# Fitting a nanobody to a rhodanese domain

The target, a rhodanese domain-containing protein from a Hyphomicrobiaceae bacterium: MSTTAQIPDRVHPQEAHKLMQDAGLVLIDIRTEGEWMRSGIAEGAITLTAAGPEFVEHVLELLGNDKTKPFALICASGNRSAHVQRFMQAHGFTQAVNVVEGMTGGFGAGPGWILRGLPTVPYHHRRTG

The starting nanobody (VHH): QVQLQESGGGLEQAGDSLRLSCAASGLTDDVLESGWFRQAPGKEREFVAYIEVDGGFPYYTNSVKGRFTISRDNAKNTVYLQMNSLKPEDTAVYYCARHVLVVVGGRISLENYWGQGTQVTVSS

The target site includes G34, E35, R38, S39, N79, R80, I114 and L115 in helices, and T32, A76, S77, T104, G105, G106, F107 and P111 in loops. Numbering runs sequentially along each chain, not by an antibody scheme.

Every structure here, and every gain, loss or tie, is computed rather than measured. Each step changes the current lead, the best design so far. The first lead is the starting nanobody, which has no reliably modelled position on the target.

## Step 1: A97P and L110H

Is the variant with A97P and L110H, both in the binder's CDR3, worth pursuing for binding?

Result: No, it is predicted to bind worse. Proline restricts the backbone, and histidine puts a polar ring in place of a hydrophobic side chain. Neither design docks convincingly, so there are no contacts to explain the loss.

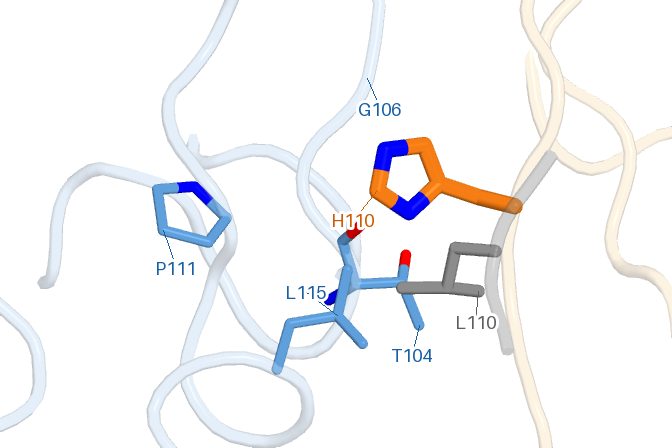
Binder L110H near target T104, G106, P111 and L115, with the old side chain gray, the new one orange and target residues blue. The close-ups each come from a single predicted structure, whose polar contacts are dashed; only those that persist from model to model count as bonds in the text.

## Step 2: S34D and F57G

Are S34D in CDR1 and F57G in CDR2 an upgrade over the current lead?

Result: No, they are a predicted downgrade. One change adds a negative charge and the other removes an aromatic ring. With the binder's placement still uncertain, the cause remains open.

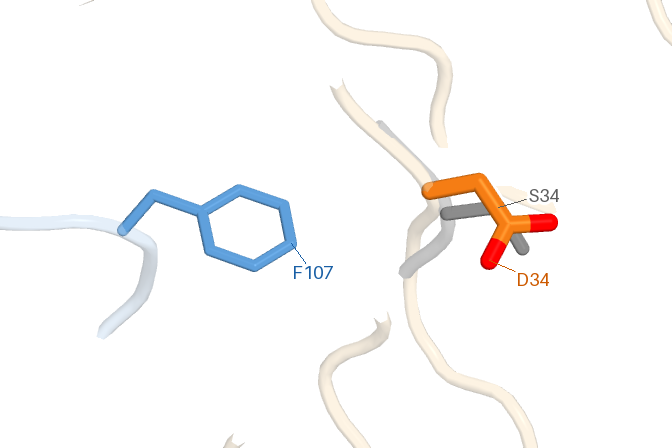
Binder S34D near target F107.

## Step 3: E33M

How does E33M in CDR1 change binding to the target?

Result: It boosts predicted binding. The nanobody now takes up a well-defined position, with its M33 resting against target G106 and F107. An acid is probably a poor partner for this glycine-rich loop and its aromatic ring, whereas a flexible, uncharged chain can lie along both. E33M joins the current lead.

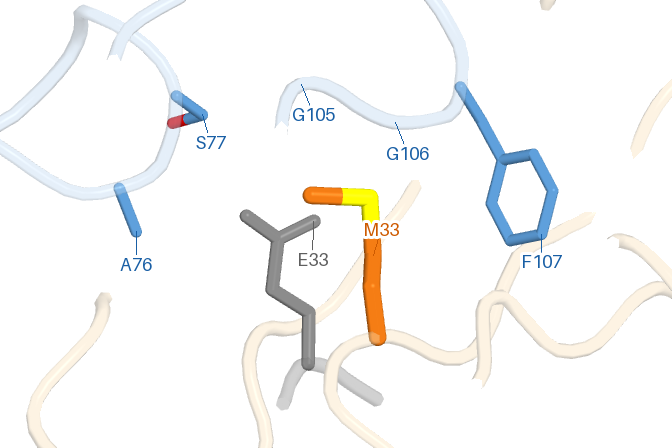
Binder E33M near target A76, S77, G105, G106 and F107.

## Step 4: L110Y

Which way does L110Y in CDR3 shift affinity?

Result: Downward; predicted affinity drops sharply. Binder L110 nestles against target T104, I114 and L115, a largely hydrophobic patch, and with tyrosine the complex no longer takes a dependable shape. The patch seems to suit a compact aliphatic side chain better than a broad ring. The lead keeps leucine.

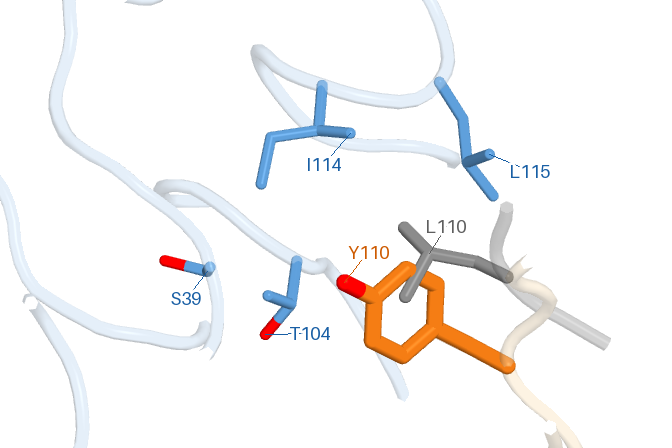
Binder L110Y near target S39, T104, I114 and L115.

## Step 5: D30F and D54S

Is the variant with D30F in CDR1 and D54S in CDR2 worth pursuing?

Result: No, it is predicted to bind far worse. In the lead, binder D30 lies against target R38, and binder D54 forms a salt bridge with that arginine despite touching the acidic target E35. The variant has no settled binding mode. Removing both acids beside R38 is a plausible cause, though their shares cannot be separated.

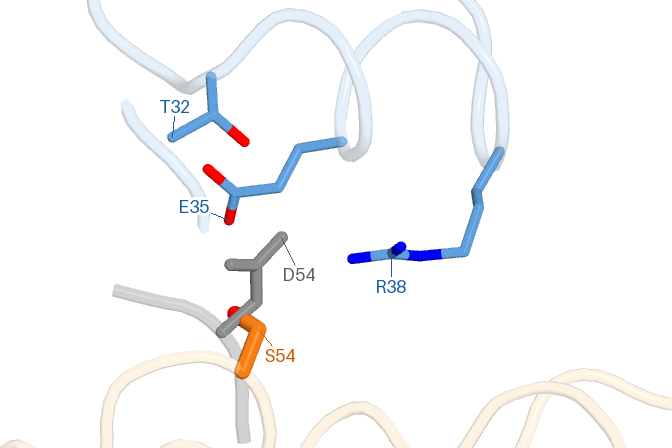
Binder D54S, overlaid on the earlier design's pose, near target T32, E35 and R38.

## Step 6: G55E and N112V

Do G55E in CDR2 and N112V in CDR3 improve on the current lead?

Result: No, they are a large predicted downgrade. Binder G55 only grazes target R80, while binder N112 sits against target F107. After the changes, the nanobody cannot be placed reliably. Glutamate might crowd the nearby binder acids, or branched valine might fit poorly beside the ring; either could be responsible.

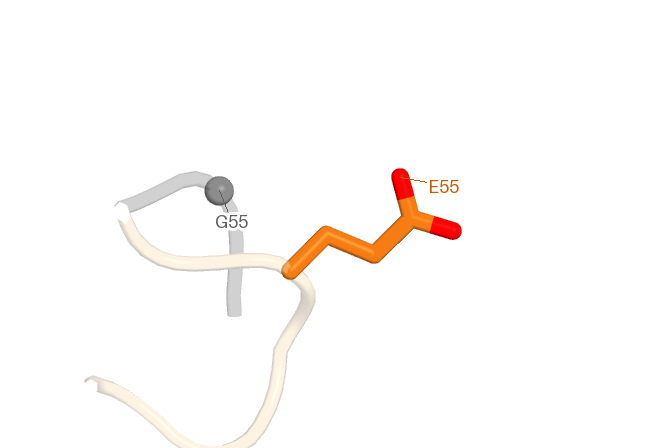
Binder G55E, overlaid on the earlier design's pose, with no target residue close enough to draw.

## Step 7: S109T

What does S109T in CDR3 do to binding?

Result: It boosts predicted binding. Neither serine nor threonine holds a lasting contact with the target, so the interface offers no direct explanation. The branched threonine may steady the loop between binder I108 and L110, which do touch it. S109T is carried forward.

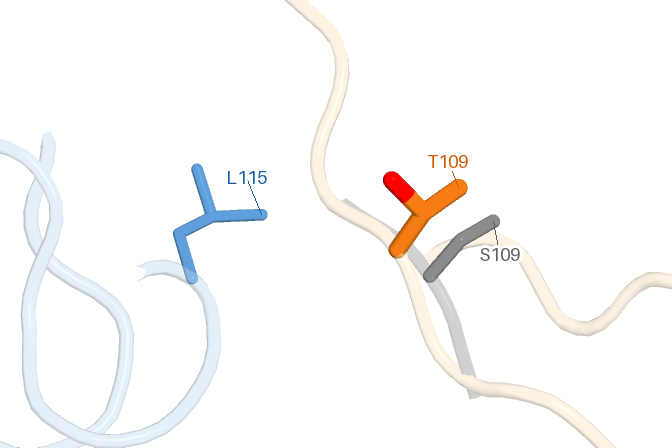
Binder S109T near target L115.

## Step 8: D54A and I108P

In which direction do D54A in CDR2 and I108P in CDR3 move affinity?

Result: Downward; predicted affinity drops. Alanine still touches target E35 and removes the like-charge pairing, but the salt bridge to target R38 and a backbone hydrogen bond to target R80 disappear. Binder I108 lies firmly against target S39, whereas proline only brushes R38 and S39. Binder D30 also loses hold of R38. Together these losses appear to outweigh any relief from repulsion, and the lead stands.

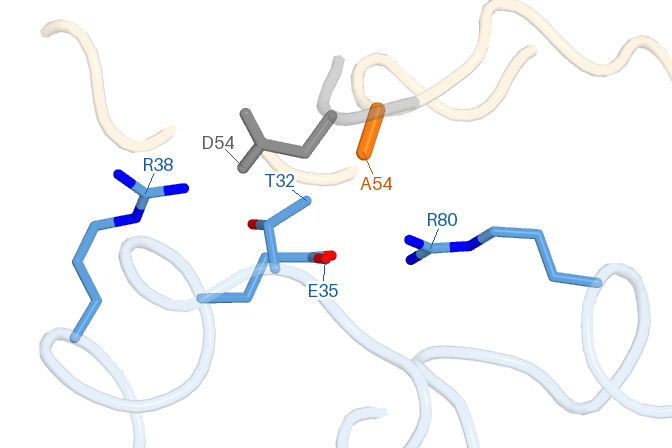
Binder D54A near target T32, E35, R38 and R80.

## Step 9: F57V and L110W

Is the variant with F57V in CDR2 and L110W in CDR3 worth pursuing?

Result: No, its modelled binding is far worse. The lead sets binder F57 against target H83 and binder L110 against target T104 and L115; the variant finds no convincing fit. An oversized ring at 110 would echo step 4, but the lost ring at 57 may matter too.

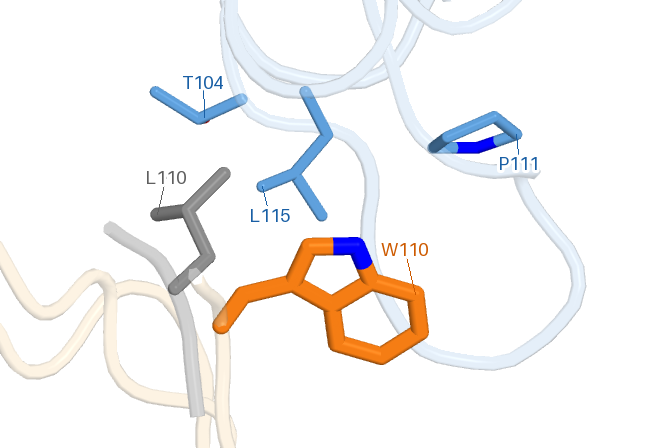
Binder L110W, overlaid on the earlier design's pose, near target T104, P111 and L115.

## Step 10: I108L and L110F

Are I108L and L110F, both in CDR3, an upgrade over the current lead?

Result: No, they are a steep predicted downgrade. Binder I108 meets target S39, and binder L110 meets target T104 and L115. Both replacements are hydrophobic, yet the docking becomes uncertain. Shape probably matters as well as hydrophobicity, whether in the shifted branch at 108 or the ring at 110.

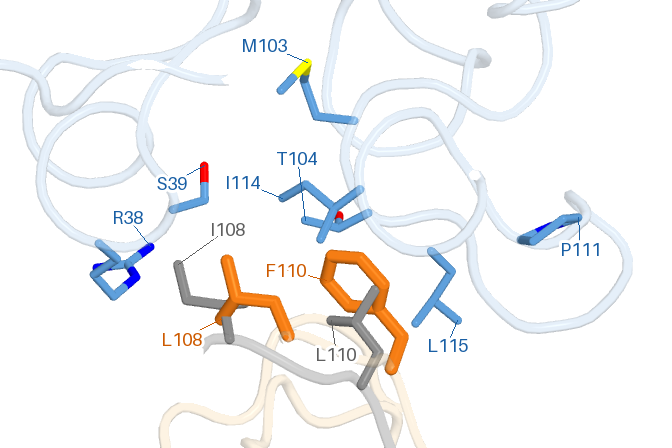
Binder I108L and L110F, overlaid on the earlier design's pose, near target R38, S39, T104, I114 and L115.

## Step 11: L32K

How does L32K in CDR1 affect binding?

Result: It severely erodes predicted binding. Binder L32 leans on target T104, and lysine leaves the complex without a clear arrangement. A charged side chain is probably costly where leucine makes nonpolar contact, especially with the positive target R38 nearby. Leucine stays.

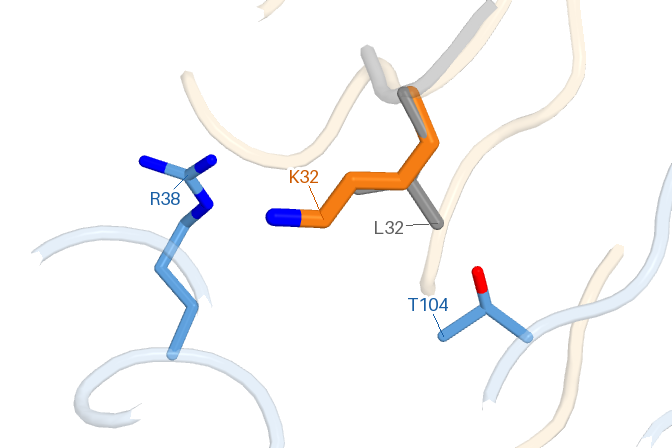
Binder L32K, overlaid on the earlier design's pose, near target R38 and T104.

## Step 12: D54K and R98M

Which way do D54K in CDR2 and R98M in CDR3 shift affinity?

Result: Downward; predicted affinity falls steeply, and no trustworthy complex emerges. Lysine could in principle pair with target E35, but it replaces binder D54's salt bridge with a positive charge facing target R38. Binder R98 only skims target F107 in the lead, so the charge reversal is the likelier cause, though it is not tested alone.

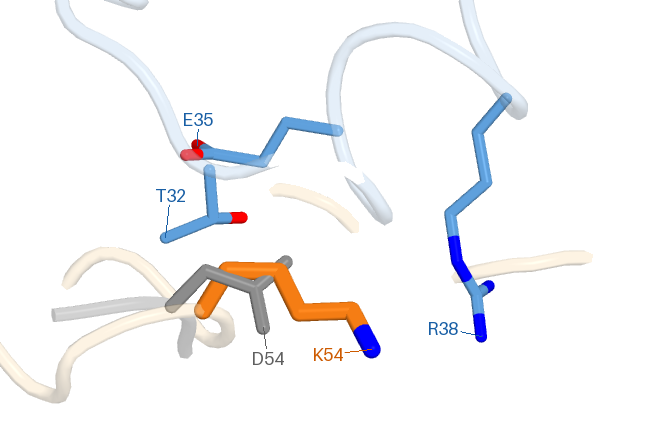
Binder D54K near target T32, E35 and R38.

## Step 13: R98W

Is the R98W variant, changed only in CDR3, worth pursuing?

Result: Not for binding, which is predicted to be about the same. Tryptophan, like arginine, makes only glancing contact with target F107. That so different a side chain is tolerated suggests this position contributes little directly. The lead keeps R98.

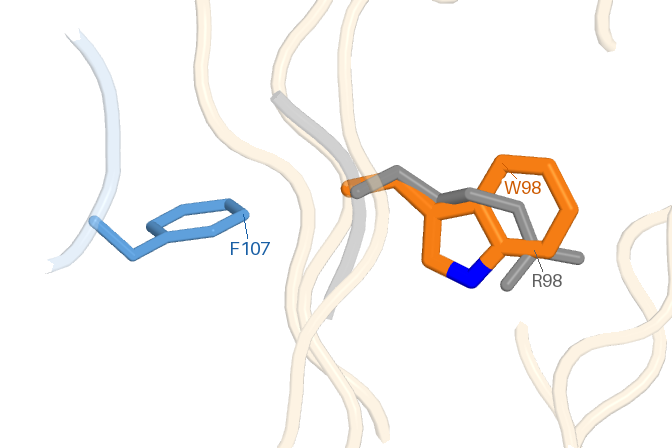
Binder R98W near target F107.

## Step 14: F57D and L110W

Do F57D in CDR2 and L110W in CDR3 improve on the current lead?

Result: No, they are a large predicted downgrade. The lead rests binder F57 on target H83 and binder L110 on target T104 and L115, while the variant has no reliable placement. As in step 9, the effects are entangled, but the loss again fits the idea that a ring is unsuitable at 110.

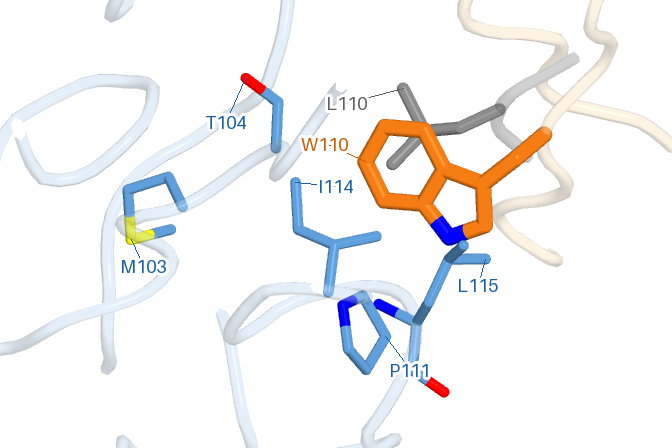
Binder L110W, overlaid on the earlier design's pose, near target T104, P111, I114 and L115.

## Step 15: S34M and R98Y

What do S34M in CDR1 and R98Y in CDR3 do to binding?

Result: They boost predicted binding. Both positions only brush target F107, before and after, so contacts do not account for the gain. Better packing within the nanobody is one possibility, and neither change can be credited alone. Both enter the lead.

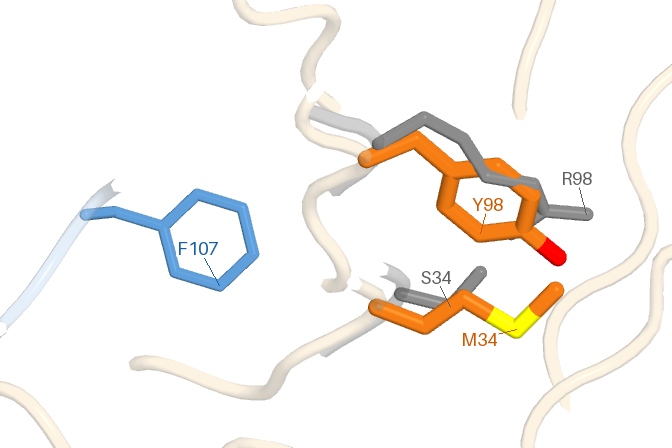
Binder S34M and R98Y near target F107.

## Step 16: M33K and G55P

In which direction do M33K in CDR1 and G55P in CDR2 move affinity?

Result: Upward; predicted affinity rises. Binder K33 keeps methionine's contact with target F107 and adds hydrogen bonds to target S77 and the backbone of G105 and G106. Its long carbon chain can lie along the ring while its amino group reaches backbone oxygens. Binder P55 presses against target R80, which glycine only grazed, and may stiffen CDR2.

The neighbors adjust too. Binder Y50 moves its hydrogen bond from target S77 to N79, and binder D54 gains packing and a hydrogen bond with target T32. Binder E52 loses a hydrogen bond to S77, and binder F57 loses a backbone hydrogen bond to N79. The gain belongs to the pair, and both changes are kept.

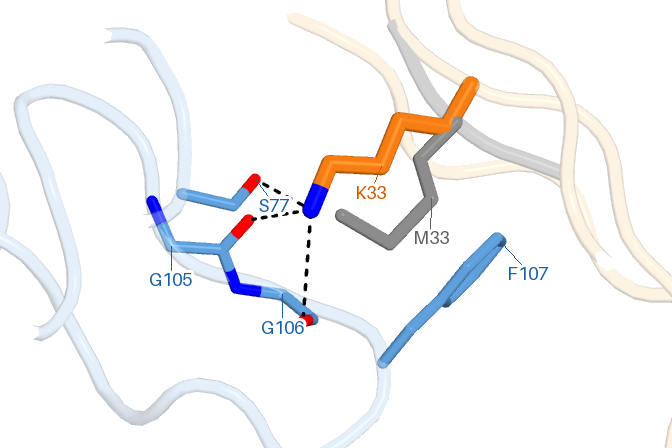
Binder M33K near target S77, G105, G106 and F107.

## Step 17: V102I and V103T

Is the variant with V102I and V103T, both in CDR3, worth pursuing?

Result: Yes, it is predicted to bind better. Neither position stays in touch with the target in either design, so any benefit is presumably indirect, perhaps through loop shape or a more polar surface at 103. Both changes are carried forward.

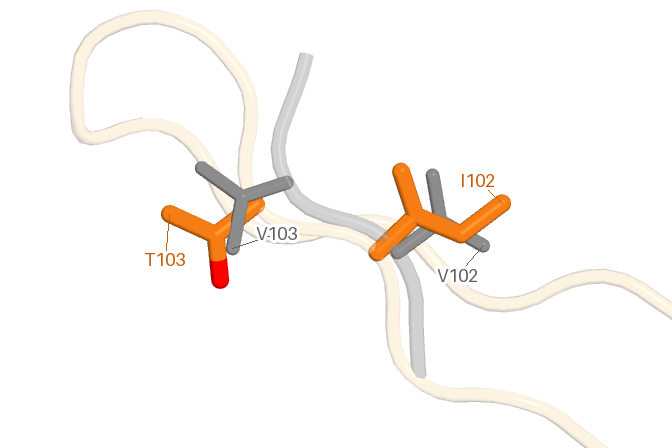
Binder V102I and V103T, with no target residue close enough to draw.

## Step 18: K33H

Is K33H in CDR1 an upgrade over the current lead?

Result: No, it is a predicted downgrade. Histidine still meets target F107 but lacks lysine's hydrogen bonds to target S77 and the G105 backbone, probably because it is shorter and more rigid. Binder Y50 gains a hydrogen bond to S77 but leaves F107, binder Y59 picks up target H83, and binder E52 no longer sits close to the like-charged target E35. These adjustments do not appear to compensate, so lysine stays.

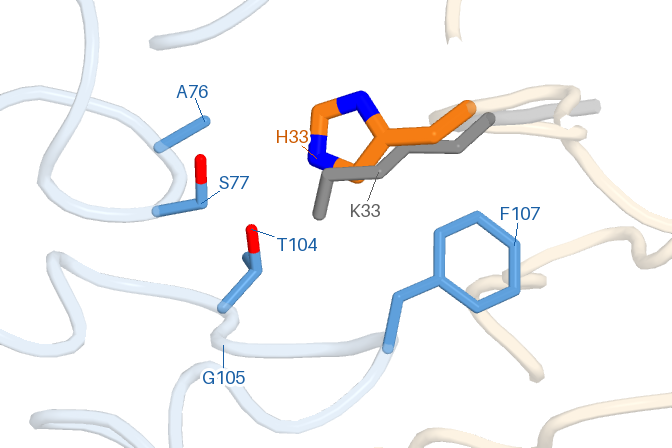
Binder K33H near target A76, S77, T104, G105 and F107.

## The resulting design

The best design is the lead from step 17: QVQLQESGGGLEQAGDSLRLSCAASGLTDDVLKMGWFRQAPGKEREFVAYIEVDPGFPYYTNSVKGRFTISRDNAKNTVYLQMNSLKPEDTAVYYCAYHVLITVGGRITLENYWGQGTQVTVSS

It differs from the start by E33K, S34M, G55P, R98Y, V102I, V103T and S109T. Its predicted binding is far better, and its interface is modelled with confidence.

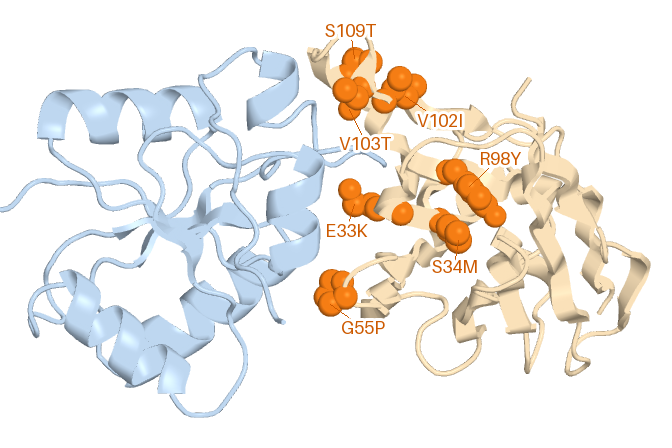
The whole final complex, with the target pale blue, the binder pale orange and side chains that differ from the start as orange spheres.

## What this target wants

The predictions favor a binder that surrounds target F107 and hydrogen-bonds to the loop leading into it. Binder K33, F37, Y50, A97, H99 and N112 all contact the ring, while K33 and H99 bond to the target backbone. Position 33 does best with a long, flexible side chain carrying a hydrogen-bond donor; glutamate and histidine fare worse.

Along the target's helices, the predictions favor keeping binder D54 paired with target R38, even beside target E35, with binder D30 alongside. Binder E52 forms a salt bridge with target R80, against which binder P55 and F57 also rest, while binder Y50 and Y59 engage target N79. Support for these residues comes from contacts and paired changes rather than single ones.

Aliphatic side chains complete the modelled interface: binder L32 on target T104, binder L101 and I108 on target S39, and binder L110 on target T104, I114 and L115. The clearest things to avoid are lysine at 32 and tyrosine at 110. Every other variant with a ring at 110 also loses ground, as does every one lacking D54 or F57, though each carries a second change. Binder positions 34, 98, 102, 103 and 109 make little or no contact, yet changes among them improve the predictions, so they offer room for tuning.